Side-chain swaps in a minibinder against a protein adenylyltransferase

The target was a protein adenylyltransferase from the DPANN group.

Target sequence: MEINKKRIIEELKGKKDELKERGVKRIGLFGSYVKENQNKNSDIDFLVEFENVSADNFFGVFFLLERLFNKKIDLIEIKNLRNELKNVLKEAQYVQI

Starting binder: NEFARSFIRALIAYINELIGEVKRDPSLAKNRRDLVVRLVKSLASLFAGDPEIGKLFREILRDVEGVDPNDPIGFYRTLKAARARLLRQLAQ

Predicted starting complex, target first:
């Protein structure tokens, strides 16, 4: 399966019901994949906003994304994003859940 | 705080599963080591604003990153050490 920005967004949209069940309000793609300058070793960088973040939904979404893309992923919860990284919020492409 | 403790308990539960998997099939160690690295990195990011818990996860991350990917015994030992640290944190 070819992994690029378009495919990642399509897969996330196909998982809306499961993401909603895990309490996700929105999930965003950022980093090399959103900029379309990724290579074969690039991690897929996700931002997630939960209604109420918990260990269960954070781990659940982490493993869902790892399984879905079979690649190394990073998952950052938006409310805990460090101030110096806030520009990531502007570059990200979001899927509303 | 209870928020952090719930994540520590979840990580311990996951580590217990990994220890069992690697004991049954050491060939999984490389893939599981990579997965633990990404998971703990995500947890360190989540708790970056908490000096104590953030440091705990960053130290565990450093230890797992240091494991030779082709060394299942080293990975197994590192998992047990990480679990011990997490349990000590919960005991406080």
């Amino acid at each position: 399966m070819e992994i690029n920005k378009k495919r990642i967004i399509e897969e996330l949209k196909g998982k809306k019901d499961e993401l909603k069940e895990r309490g996700v309000k929105r999930i965003g793609l950022f980093g090399s994949y959103v900029k379309e300058n990724q290579n074969k070793n690039s991690d897929i960088d996700f931002l997630v906003e939960f209604e109420n973040v918990s260990a269960d939904n954070f781990f659940g979404v982490f493993f869902l994304l790892e399984r879905l893309f079979n690649k190394k992923i990073d998952l950052i919860e938006i409310k805990n994003l460090r101030n110096e990284l806030k520009n990531v919020l502007k570059e990200a492409q979001y899927v509303q859940i | 705080n209870e928020f952090a403790r719930s994540f520590i308990r979840a990580l311990i539960a996951y580590i217990n599963e990994l220890i069992g998997e690697v004991k049954r099939d050491p060939s999984l160690a490389k893939n599981r080591r990579d997965l633990v690295v990404r998971l703990v990195k995500s947890l360190a990011s989540l708790f970056a604003g908490d000096p104590e818990i953030g440091k705990l996860f960053r130290e565990i991350l450093r230890d797992v990153e240091g494991v030779d990917p082709n060394d299942p015994i080293g990975f197994y030992r590192t998992l047990k050490a990480a679990r011990a640290r997490l349990l000590r944190q919960l005991a406080q």

All structures and binding effects described here were predicted by computation, and none was measured.

1. The first design carried D34M in helix 2 of the binder, where the aspartate lay against target K72 and formed a salt bridge with it. In silico, its affinity was on par with that of the starting binder, which remained the template, the best design so far and the basis for the next swap. Methionine still touched K72, so contact with the lysine's hydrocarbon stem may have made up for the lost charge pair.

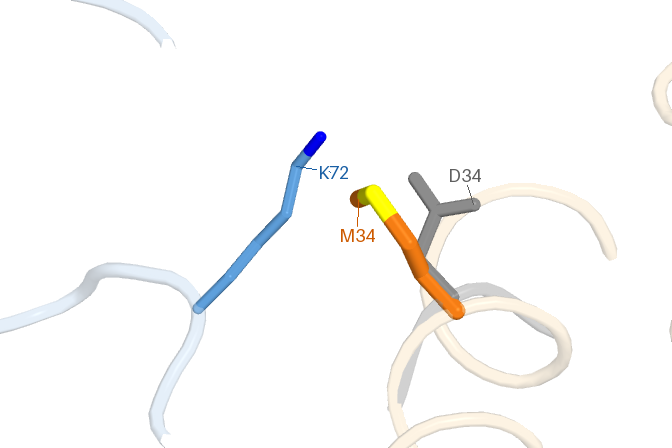
Binder swap D34M beside target K72, with the old side chain in gray, the new one in orange and target residues in blue. These views use one predicted model apiece and draw its polar contacts as dashes; only those that persist from model to model count as bonds in the text.

2. S42F/L46H changed two helix 2 residues that touched target F58. Binder S42 also hydrogen-bonded to the backbone of target L75, and binder L46 met target E77. The pair seemed to hurt predicted binding severely and was dropped. No reliable bound arrangement emerged. Crowding at position 42 or added polarity at 46 could have been responsible, but the two effects could not be separated.

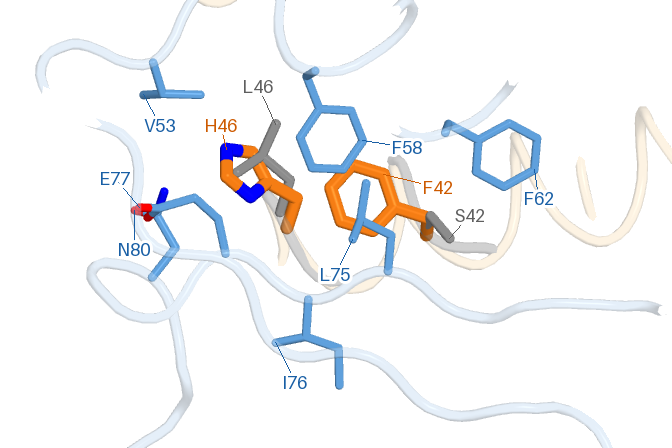
S42F/L46H laid onto the template's pose, near target F58, F62, L75 and E77.

3. L11V shortened a helix 1 leucine that only grazed target F59. In its presence, modelled binding appeared diminished, and leucine was kept. Valine actually made fuller contact with F59, so the contacts did not explain the loss. Its lower preference for helices was one possible cause.

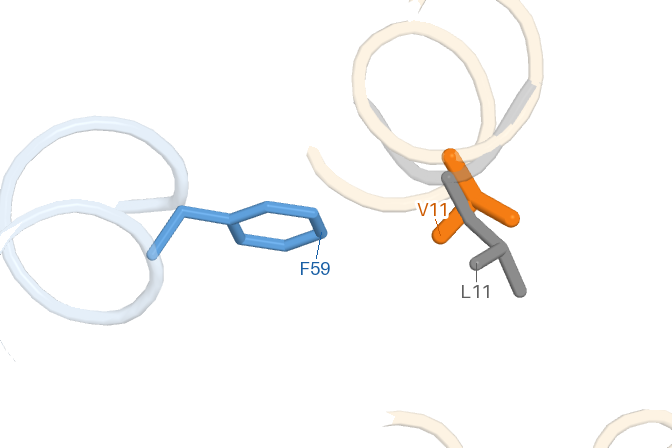
L11V beside target F59.

4. A10W put tryptophan in place of a helix 1 alanine that rested on target F59. The predicted effect on binding was unfavorable, and the template stood. The indole reached target A55 and F63 as well as F59. Touching more residues did not guarantee a better fit, perhaps because the bulky ring kept the helix from settling closely.

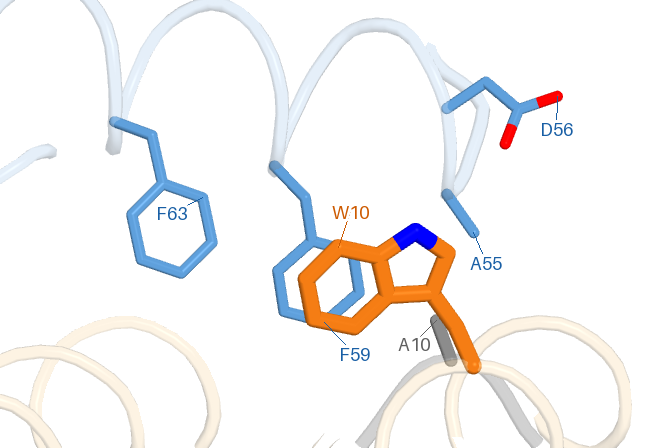
A10W with target A55, D56, F59 and F63.

5. L35I moved the branch point of a helix 2 side chain that contacted target F62, F63 and E66. Introducing it was predicted to raise binding, and this design became the template. Isoleucine retained only the E66 contact, so the gain was not explained by anything new it touched. Its shape may have let neighboring residues sit more comfortably.

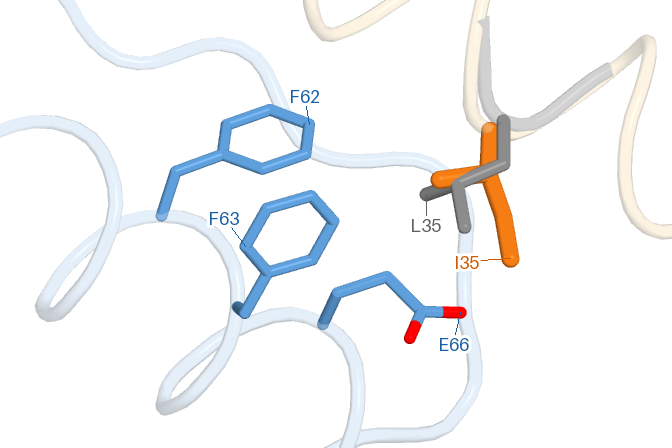
L35I with target F62, F63 and E66.

6. A10F, made on the L35I template, replaced the binder alanine lying against target F59. Computed affinity declined relative to the template, and alanine stayed. The phenyl ring touched target A55, D56 and F59. Together with the tryptophan result, this suggested that the space over F59 suited a methyl group better than an aromatic ring.

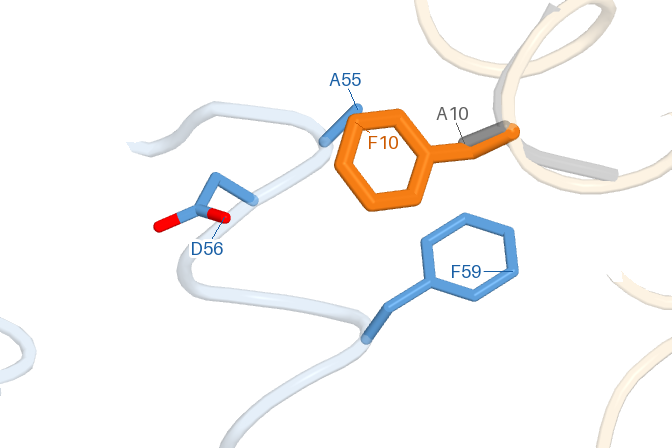
A10F with target A55, D56 and F59.

7. D34E/K41Q altered two charged residues of helix 2. In this template, binder D34 leaned on target K72, while binder K41 lay against target D74 and formed a salt bridge to it. The pair seemed to weaken predicted binding and was not kept. E34 only brushed K72, and Q41 scarcely reached target D43 and D74. Removing a positive charge beside two aspartates was a plausible cause, although neither swap was tested alone.

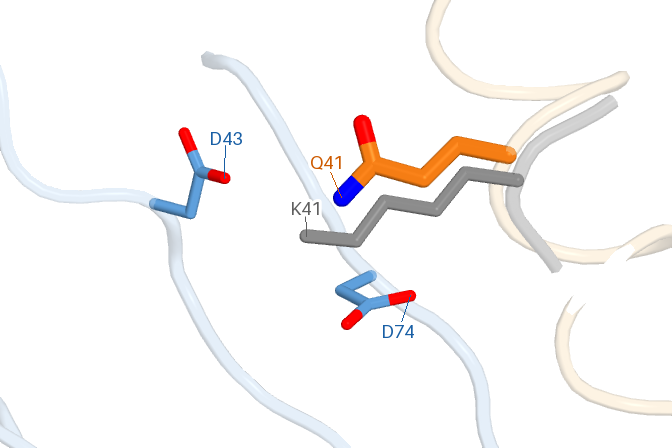
K41Q with target D43 and D74.

8. F7K placed lysine in helix 1, where the phenylalanine nestled among target S54, A55, F58 and F59. With lysine present, modelled binding appeared greatly diminished, and the template was retained. The binder could no longer be placed on the target with confidence. A flexible, charged chain was probably a poor substitute for a ring in this largely nonpolar site.

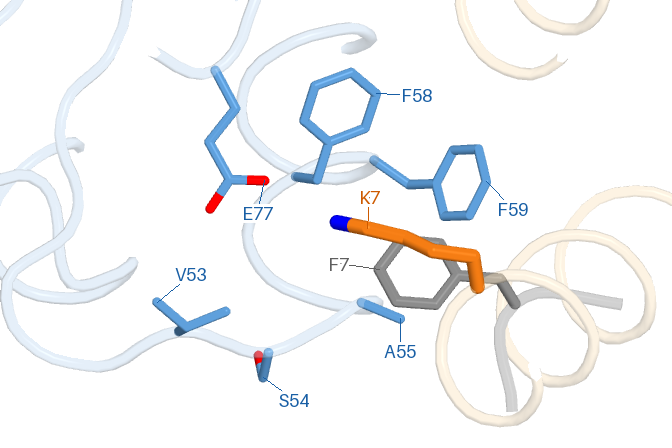
F7K with target S54, A55, F58 and F59.

9. L39F enlarged a helix 2 leucine that sat against target F59, F62 and F63. The prediction for binding was strongly unfavorable, so leucine remained. The new ring kept those partners and added target F58, but binder L43 lost its contact with F59. The extra bulk seemed to disturb a cluster that was already closely fitted.

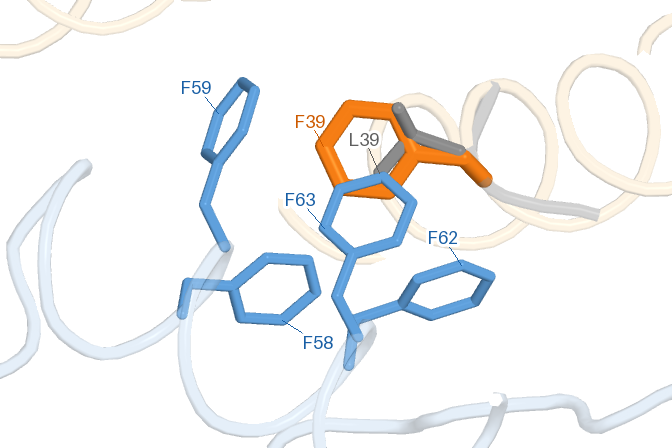
L39F with target F58, F59, F62 and F63.

10. S42N/L46F replaced binder S42, which touched target F58 and L75 and hydrogen-bonded to the L75 backbone, and binder L46, which touched target F58 and E77. Introducing the pair was predicted to leave binding about the same, and the template did not change. N42 contacted target F58 and F62 and hydrogen-bonded to the backbone of target I73 and L75. F46 met target V53, F58, E77 and N80, with a backbone hydrogen bond to N80. Binder K41, however, no longer lay against target D74, so gains and losses may have cancelled.

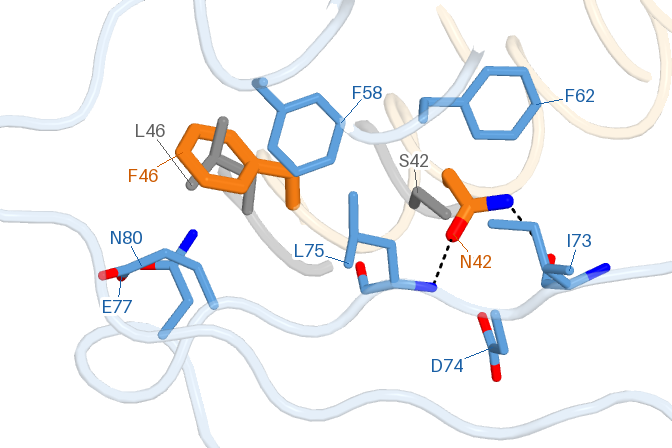
S42N/L46F with target F58, F62, I73, L75, E77 and N80.

11. F7Y added a hydroxyl to the binder ring seated among target S54, A55, F58 and F59. In silico, affinity fell far below that of the template, and the swap was discarded. No dependable model of the complex resulted. As with lysine, the likely difficulty was burying a polar group, which must give up its water and may find no replacement partner.

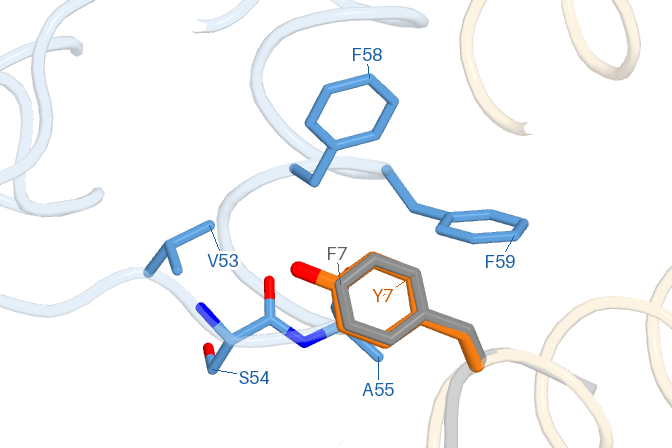
F7Y with target V53, S54, A55, F58 and F59.

12. L46I reshaped the helix 2 leucine lying on target F58 and E77. It seemed to hurt computed binding, and leucine was retained. Isoleucine kept F58 and exchanged E77 for target N80. Along the helix, binder R38, K41 and S42 lost their close fit against target K72, D74 and L75, respectively. Branching next to the backbone may have shifted the helix relative to the target's strand.

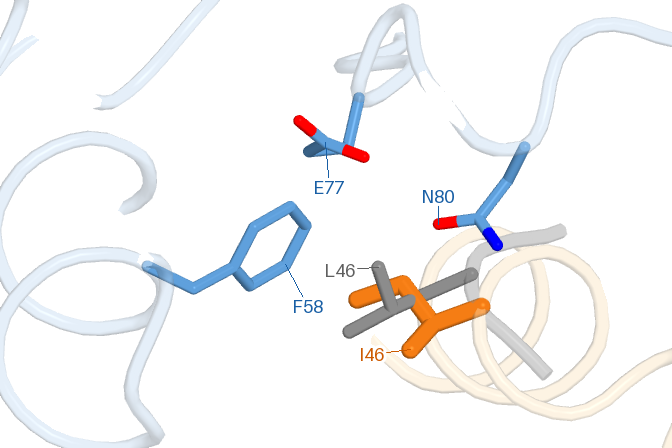
L46I with target F58, E77 and N80.

13. F7Y/L46D changed two binder residues that shared target F58, with F7 also touching target S54, A55 and F59, and L46 touching target E77. In the presence of both swaps, predicted binding appeared sharply reduced, and neither was kept. The bound position was uncertain. Aspartate might have been repelled by E77, but F7Y alone had already produced a large loss, so little could be concluded about L46D.

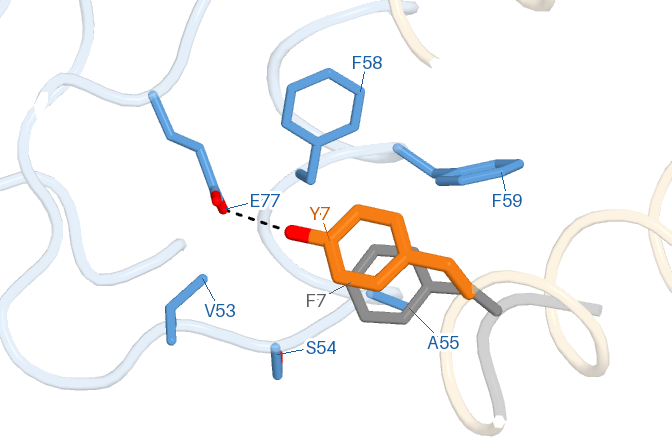
F7Y with target S54, A55, F58, F59 and E77.

14. D34M/I73E combined a swap at binder D34, which leaned on target K72, with one at the binder's own I73, a helix 4 residue without lasting target contact. The predicted effect on binding was favorable, and both swaps joined L35I in the template. M34 touched K72, while binder E73 still had no consistent partner on the target, so the contacts offered no explanation. The earlier neutral result for D34M hinted at an indirect contribution from I73E, but that design lacked L35I, leaving the credit uncertain.

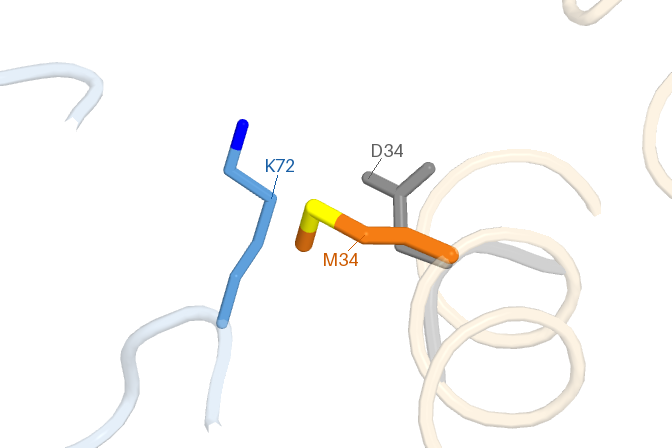
D34M beside target K72.

15. R38G removed a helix 2 side chain that formed salt bridges with target D43 and D74 and lay against target F62 and K72. Introducing glycine was predicted to raise binding, and this design became the template. G38 only skimmed target F62, K72 and I73. Nearby, binder N31 gained a hydrogen bond to target N70, and binder M34 and V37 gained contacts with target K71 and K72, respectively. In exchange, binder L39 lost target F63, binder L46 lost target E77, and binder K41 lost its salt bridge to D74. Removing the long arginine may have let this part of the helix approach the target's loop, outweighing those losses and glycine's usual cost to a helix.

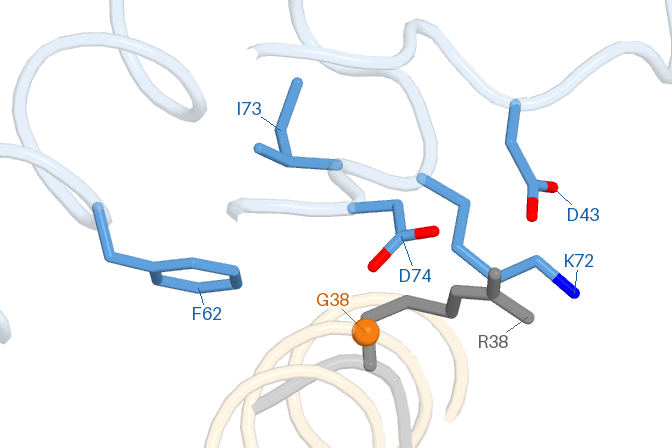
R38G with target D43, F62, K72, I73 and D74.

16. M34R/S45N replaced binder M34, which rested on target K71 and K72, and binder S45, a helix 2 residue that just reached target N80. Computed affinity was level with that of the template, which stayed in place. R34 kept both lysine contacts, formed a salt bridge with target E66, and lay against target N70, hydrogen-bonding to its side chain and backbone. N45 hydrogen-bonded to target D74, but binder N31 lost its bond to N70. The new polar contacts may only have repaid that loss and the cost of shedding water.

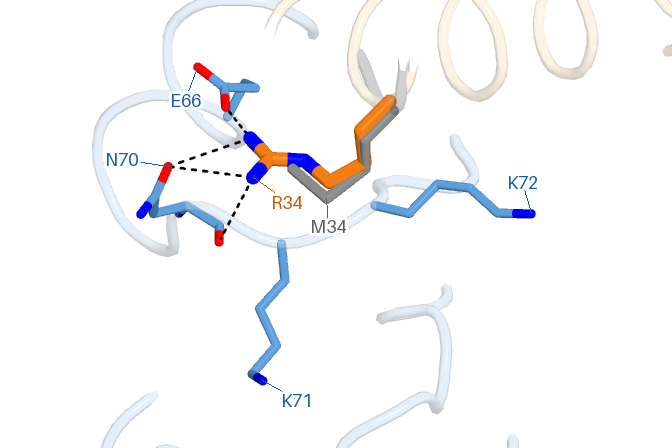
M34R with target E66, N70, K71 and K72.

The best design overall was design 15, which carried D34M/L35I/R38G/I73E. It ranked far above the starting binder in predicted binding, and its interface was modelled with confidence.

Final binder: NEFARSFIRALIAYINELIGEVKRDPSLAKNRRMIVVGLVKSLASLFAGDPEIGKLFREILRDVEGVDPNDPEGFYRTLKAARARLLRQLAQ

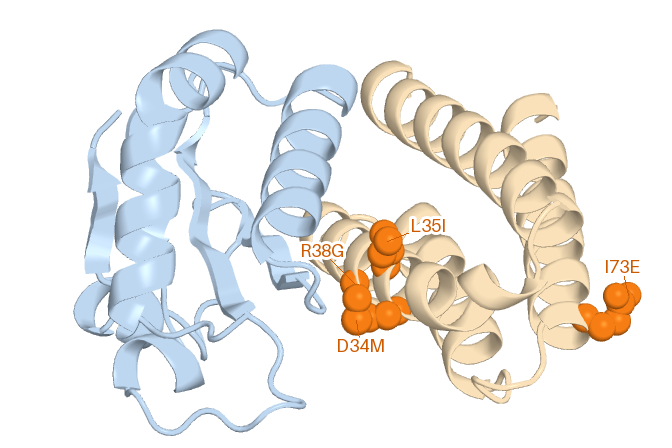
The whole final complex, with the target in pale blue, the binder in pale orange and the side chains that differ from the start as orange spheres.

Against this target, the predictions favored a closely fitted nonpolar face over target F58, F59, F62 and F63. Binder F7, A10, L39, L43 and L46 formed that face, flanked by F3 on target V53 and Y14 on target F63. Among the residues tried, the preferred ones were phenylalanine at binder position 7, small alanine at 10, leucine at 11 and 39, and isoleucine at 35. Position 46 suited leucine, with phenylalanine tolerated alongside S42N.

Along the target's loop and strand, the favored binder had glycine at 38, a small hydrogen-bonding residue at 42 facing the backbone of target L75, and lysine at 41, which finally formed a salt bridge with target D43. Binder N31, M34 and V37 engaged the loop from target N70 to K72, and position 34 appeared fairly tolerant. The predictions argued against polar groups at binder position 7, aromatic bulk at 10 or 39, and branching next to the backbone at 11 or 46. They also gave no reliable reward for simply adding contacts.